Designing a minibinder for an ESAT-6-like protein

How does a small protein cover a long helical surface that mixes oily side chains with charged ones? Burying the first kind is generally favorable, while taking water from the second has a cost. That is the problem the ESAT-6-like protein of Amycolatopsis poses for this 87-residue, three-helix binder.

Target sequence: MSDAGIVVNYATIHAAAEDCNSTGGELQAAFDRLKDDLKPLVTTWTGSAKEQYDQAQRTWDQKFEDLKQVLAQIAAALPEIANGYQATDNAVEGLF

Starting binder: SEAERRMERLIRATERKIRAVGRGSLVGRVYRKLRDLLRLLLRYTRVAMRAGEMSDGELIRRLSRIFDRMERAVYQAQRIFEEEQRR

Structure prediction before any mutation:
Amino acid sequence: MSDAGIVVNYATIHAAAEDCNSTGGELQAAFDRLKDDLKPLVTTWTGSAKEQYDQAQRTWDQKFEDLKQVLAQIAAALPEIANGYQATDNAVEGLF
Amino acid sequence: SEAERRMERLIRATERKIRAVGRGSLVGRVYRKLRDLLRLLLRYTRVAMRAGEMSDGELIRRLSRIFDRMERAVYQAQRIFEEEQRR
Repeated sequence: MSDAGIVVNYATIHAAAEDCNSTGGELQAAFDRLKDDLKPLVTTWTGSAKEQYDQAQRTWDQKFEDLKQVLAQIAAALPEIANGYQATDNAVEGLF
Repeated sequence: SEAERRMERLIRATERKIRAVGRGSLVGRVYRKLRDLLRLLLRYTRVAMRAGEMSDGELIRRLSRIFDRMERAVYQAQRIFEEEQRR
């Protein structure tokens, strides 16, 4: 029985890096779609409400760009950690 | 909605990945944060769907709060890697 858990190995970590990248793309698509979904409502707003929304939207756009950059950094770091695991395993036992 | 269904599918796929790699593993902790982000986007979608039922100020406040939570979740994920690289 496999109650010892899932083996975290080189291939699993690289798959997670790919999933981080693809998830970042899905988050971007969802964010863009949600902005489009709100347009029919927010374009009916005038005066102060419209100005407040436009300012909030610029802030959300910047926060989302920051989020994407961090996700990309995580995706790039995962293969480096995987390479470190493989090098460490080789040095410790020599059983590879 | 289509956006809602897409995010629900991604959340389920991510939950399967968490179970497959183990919740406590490095990879599992990363996937848990990706799931958190998807859940927050799903909440964003649901707030947007009800936008006509709330004031403009309430809508802006709720959406802003969701983005603040997404920002915190992303920085938490970044710290997972910083801690792992120190080990």

All structures and outcomes here are computed, with no experiment behind them. Each variant is made from, and compared with, the current lead, initially the starting binder. Residues belong to the binder unless marked as the target's.

1. Problem: Can L59S be regarded as beneficial for predicted engagement of the target? Solution: No, it is detrimental. Leu59 in helix 3 rests against target Trp45, whereas small, polar serine finds no steady partner. Ser64 also loses its hydrogen bond and packing with target Trp60, so both sites may contribute.

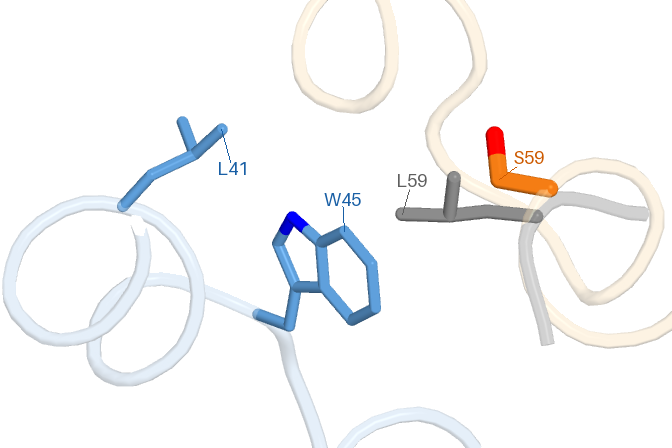
L59S beside target Leu41 and Trp45, with the old side chain gray, the new one orange and target residues blue. Each close-up shows one of several predicted models, with close polar atoms joined by dashes; the text counts only contacts that most of the models share.

2. Problem: True or false: A48L is predicted to outperform the current lead in binding. Solution: False, the two tie. Ala48 in helix 2 touches target Leu38, and leucine reaches target Leu34 as well. Ser64 stops nestling against target Trp60, and the extra bulk brings no net gain.

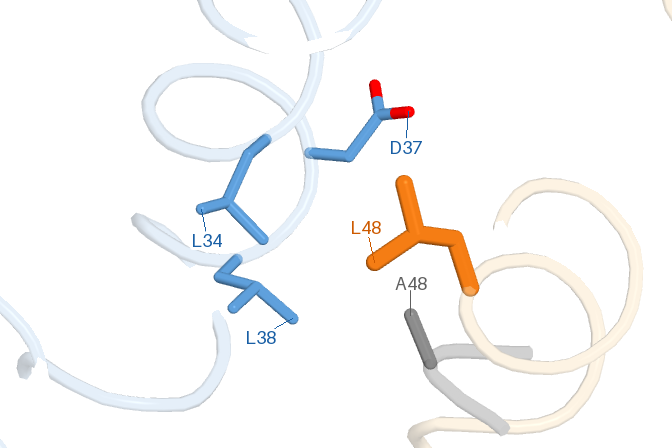
A48L with target Leu34, Asp37 and Leu38.

3. Problem: True or false: V21A is expected to bind less tightly than the current lead. Solution: False; predicted binding is roughly equal. Shortening Val21 in helix 1 removes its contact with target Thr12. New contacts, Leu26 with target Leu78 and Tyr44 with target Phe31, may compensate.

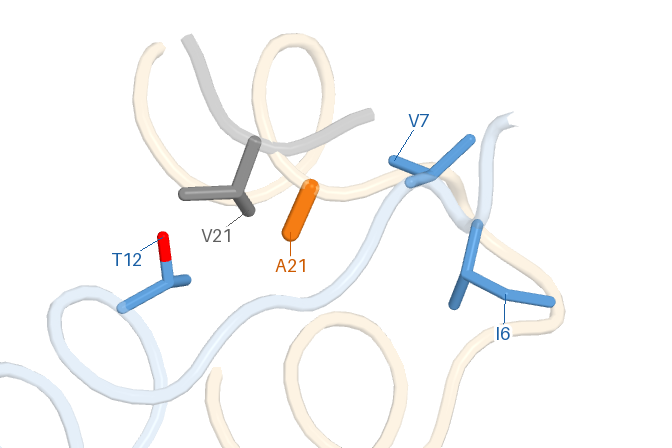
V21A with target Ile6, Val7 and Thr12.

4. Problem: Is modelled binding worse or better with Y31F? Solution: Worse. Tyr31 in helix 2 lies against target Ala16 and Asp19 and hydrogen-bonds to the latter. Phenylalanine meets target Asp19 and Cys20 in a shifted pose, but lacks the hydroxyl that probably makes the ring a good neighbor for a carboxylate.

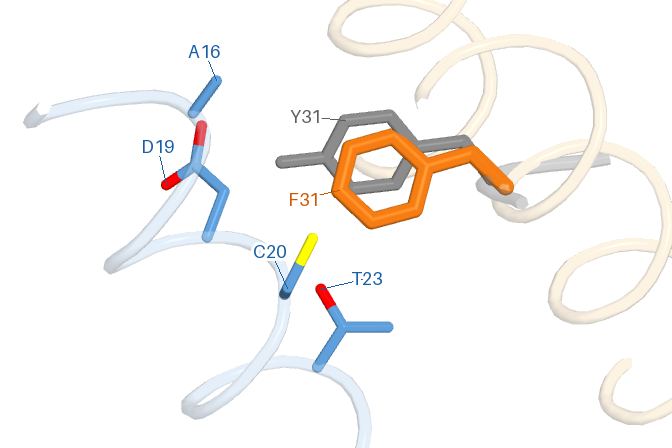
Y31F with target Ala16, Asp19, Cys20 and Thr23, the old binder overlaid on the new pose.

5. Problem: Can D68L be considered beneficial for predicted binding? Solution: No, it is detrimental. Asp68 in helix 3 forms a salt bridge with target Lys63, while leucine makes no lasting contact. The binder shifts and Tyr31 loses its hydrogen bond to target Asp19, suggesting that the charge pair helps position the whole binder.

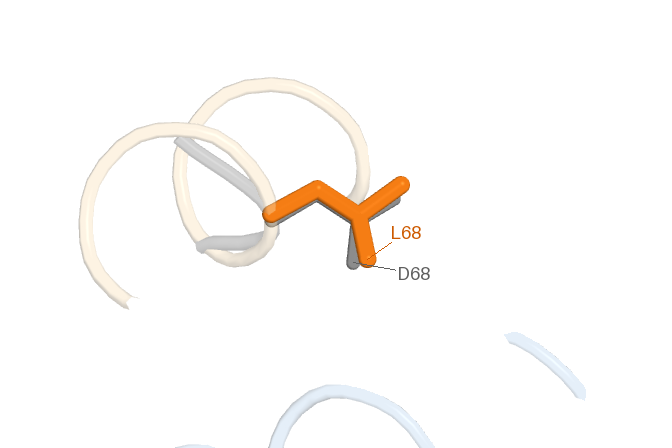
D68L, the old binder overlaid on the new pose, with no target residue near enough to draw.

6. Problem: True or false: L26Y would outperform the current lead in modelled binding. Solution: False, they would tie. Leu26 in helix 2 touches target Ile81, and tyrosine adds target Leu78. Ala20 gains a backbone hydrogen bond with target Val7 while Val21 leaves target Thr12, an apparently even trade.

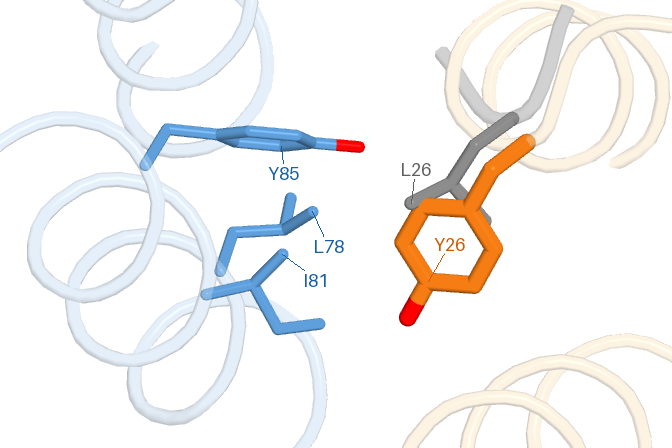
L26Y with target Leu78, Ile81 and Tyr85.

7. Problem: True or false: K17H is predicted to bind less tightly than the current lead. Solution: True, far less tightly. Lys17 in helix 1 makes a salt bridge with target Asp19. Histidine, shorter and mostly uncharged, only grazes target Ala16, and the pose shifts. The lost charge pair is the likely cause.

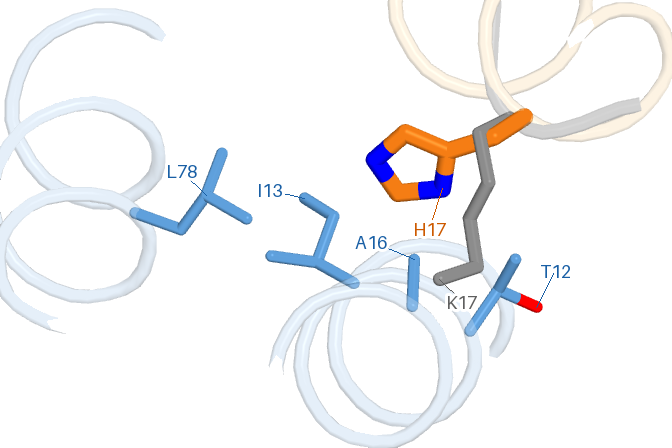
K17H with target Thr12, Ile13, Ala16 and Leu78, the old binder overlaid on the new pose.

8. Problem: Is predicted binding worse or better with L59V? Solution: Neither; it is about unchanged. Valine keeps the helix 3 contact with target Trp45, although packing lapses between Leu37 and target Leu71 and between Ser64 and target Trp60. Set beside serine, this suggests that a smaller residue serves if it is hydrophobic.

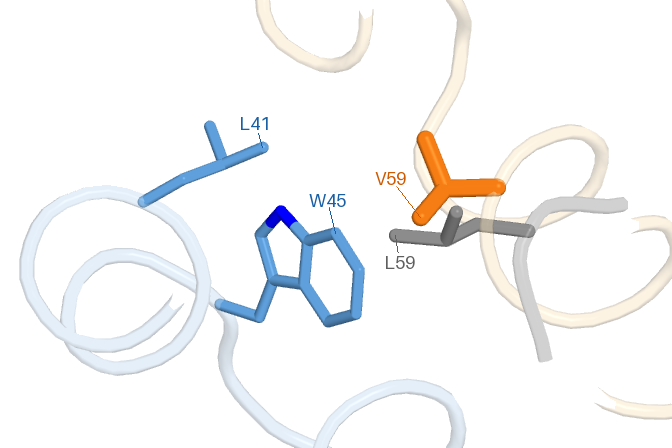
L59V with target Leu41 and Trp45.

9. Problem: Can S64M be regarded as helpful for modelled engagement? Solution: No, it is detrimental. Ser64 in helix 3 sits against target Trp60 and hydrogen-bonds to it. Methionine merely brushes target Ala56, and Leu37 parts from target Leu71. The hydrogen bond probably matters most, since L59V sheds the same packing without penalty.

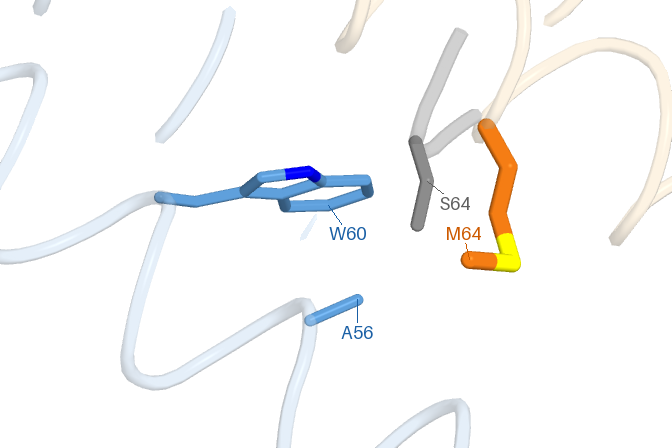
S64M with target Ala56 and Trp60.

10. Problem: True or false: M7I is expected to bind better than the current lead. Solution: False, the two tie. Met7 in helix 1 only skims target Ala30, so there seems little to lose when isoleucine makes no steady contact. Leu37 again leaves target Leu71.

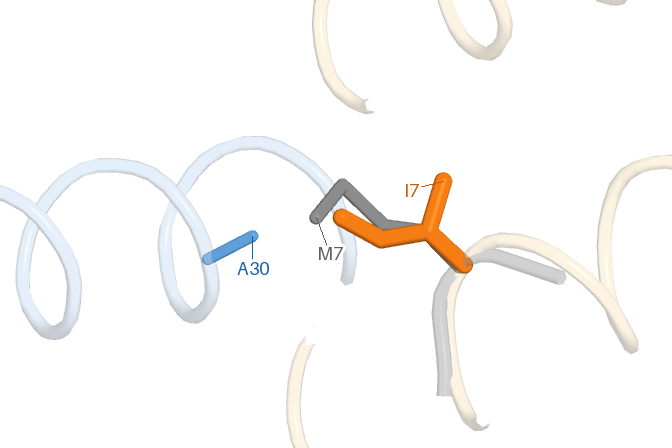
M7I with target Ala30.

11. Problem: True or false: L37R weakens computed binding relative to the current lead. Solution: True, by a wide margin. Leu37 in helix 2 nestles against target Leu27 and Leu71. With arginine, the binder cannot be placed reliably, so its contacts are unknown. Burying a charge among leucines is the probable obstacle.

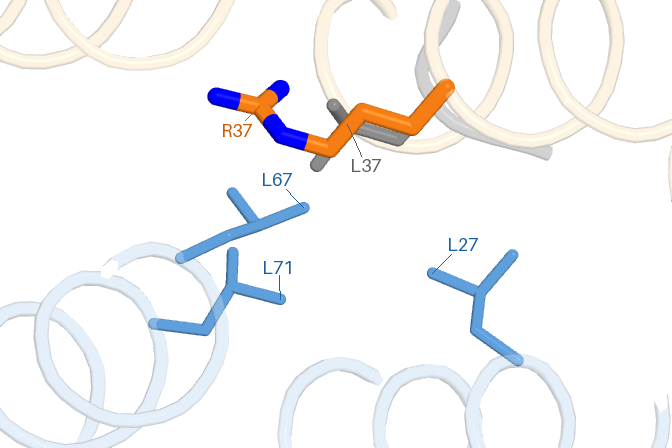
L37R with target Leu27, Leu67 and Leu71.

12. Problem: Is expected binding worse or better with Y31K? Solution: Worse. Lysine hardly reaches target Asp19, giving up tyrosine's hydrogen bond and packing, and nearby Val21, Leu26 and Val27 also lose contacts. Together with Y31F, this suggests that neither a bare ring nor a positive charge replaces tyrosine at this helix 2 position.

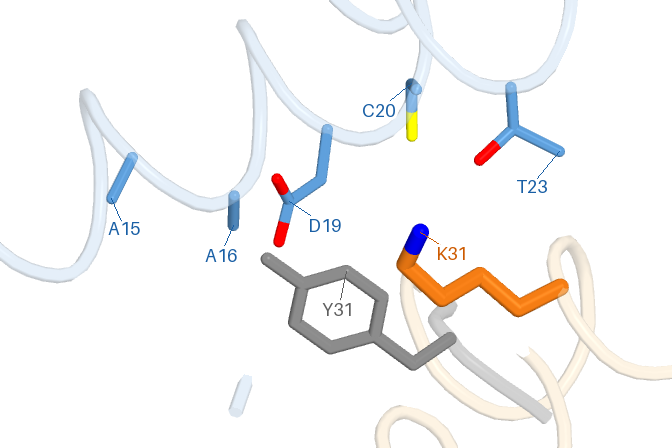
Y31K with target Ala15, Ala16, Asp19, Cys20 and Thr23.

13. Problem: Can E71M be considered beneficial for predicted engagement? Solution: No, it is inconsequential. Glu71 in helix 3 forms a salt bridge with target Lys63, whereas methionine lies along target Lys63, Asp66 and Leu67. Unlike leucine at position 68, it supplies packing, which may offset the lost bridge.

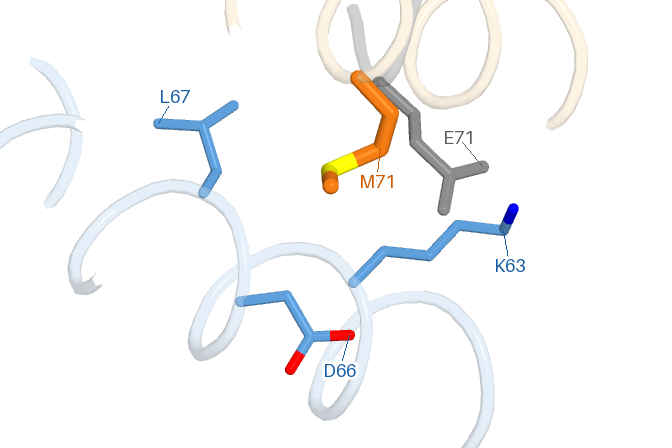
E71M with target Lys63, Asp66 and Leu67.

14. Problem: True or false: L63F would beat the current lead in predicted binding. Solution: False, they would tie. Phenylalanine keeps this helix 3 position's contact with target Trp60 and adds target Leu38, while neighboring Ser64 loses its packing against that tryptophan. Either hydrophobic side chain appears to fit.

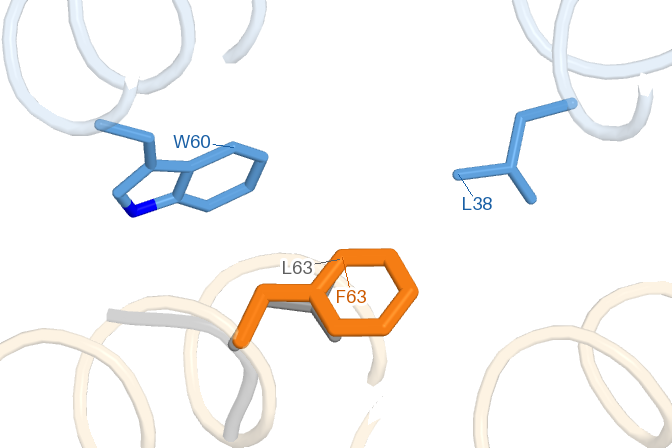
L63F with target Leu38 and Trp60.

15. Problem: True or false: F81V is modelled to bind less tightly than the current lead. Solution: False; predicted binding is far tighter, and this variant becomes the current lead. Phe81 in helix 3 presses against target Ile74, Ala77, Leu78 and Ile81, which valine touches only lightly. Elsewhere, Met7 and Leu41 gain target Glu26, Leu37 trades target Leu71 for target Thr23, and Thr45 and Ala48 lose contacts. The ring may have crowded the interface, but the contacts alone do not explain the gain.

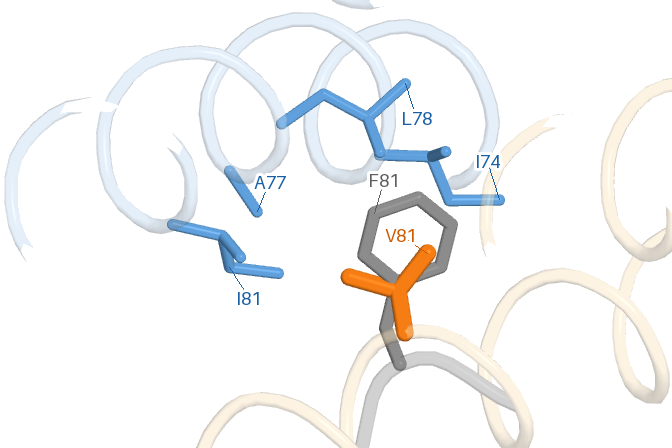
F81V with target Ile74, Ala77, Leu78 and Ile81.

16. Problem: Is predicted binding worse or better when L41M is added to the current lead? Solution: Better, and the swap is kept. Leu41 in helix 2 touches target Glu26 and Leu27, whereas methionine settles against target Leu27 and Ala30. Leu37 returns from target Thr23 to target Leu71, and Leu38 takes up that threonine. The flexible, unbranched side chain may fit this nonpolar patch more easily.

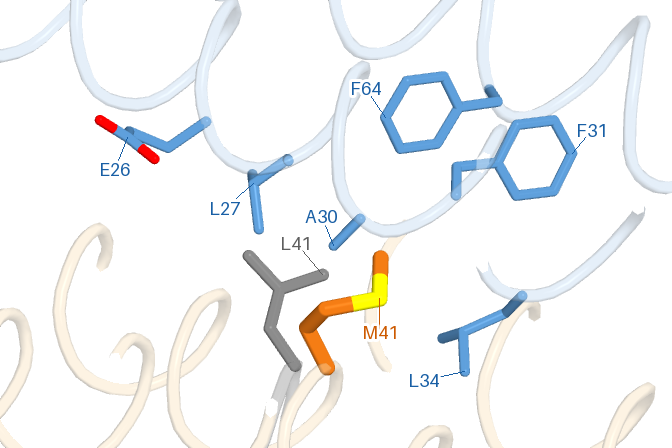
L41M with target Glu26, Leu27, Ala30, Phe31, Leu34 and Phe64.

The best design is F81V+L41M, which ranks far above the start and has a confidently predicted interface.

Final sequence: SEAERRMERLIRATERKIRAVGRGSLVGRVYRKLRDLLRLMLRYTRVAMRAGEMSDGELIRRLSRIFDRMERAVYQAQRIVEEEQRR

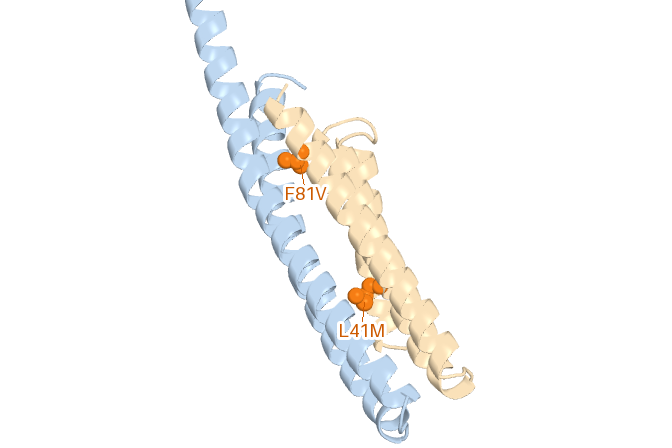
The final complex, with the target pale blue, the binder pale orange and the side chains of F81V+L41M as orange spheres.

What does this target want from a binder? The predictions favor a hydrophobic face along helices 2 and 3: leucine at 37 against target Leu27 and Leu71, methionine at 41 against target Leu27 and Ala30, leucine or valine at 59 on target Trp45, and valine at 81 beside target Ile74. They also favor specific polar partners: Lys17 and Tyr31 for target Asp19, Ser64 for target Trp60, and Asp68 for target Lys63.

What should be avoided? The predictions disfavor replacing those polar partners, or placing arginine at 37, serine at 59 or bulky phenylalanine at 81. The swaps tried at 7, 21, 26, 48, 63 and 71 make little difference, so a side chain that touches more of the target does not necessarily improve predicted binding.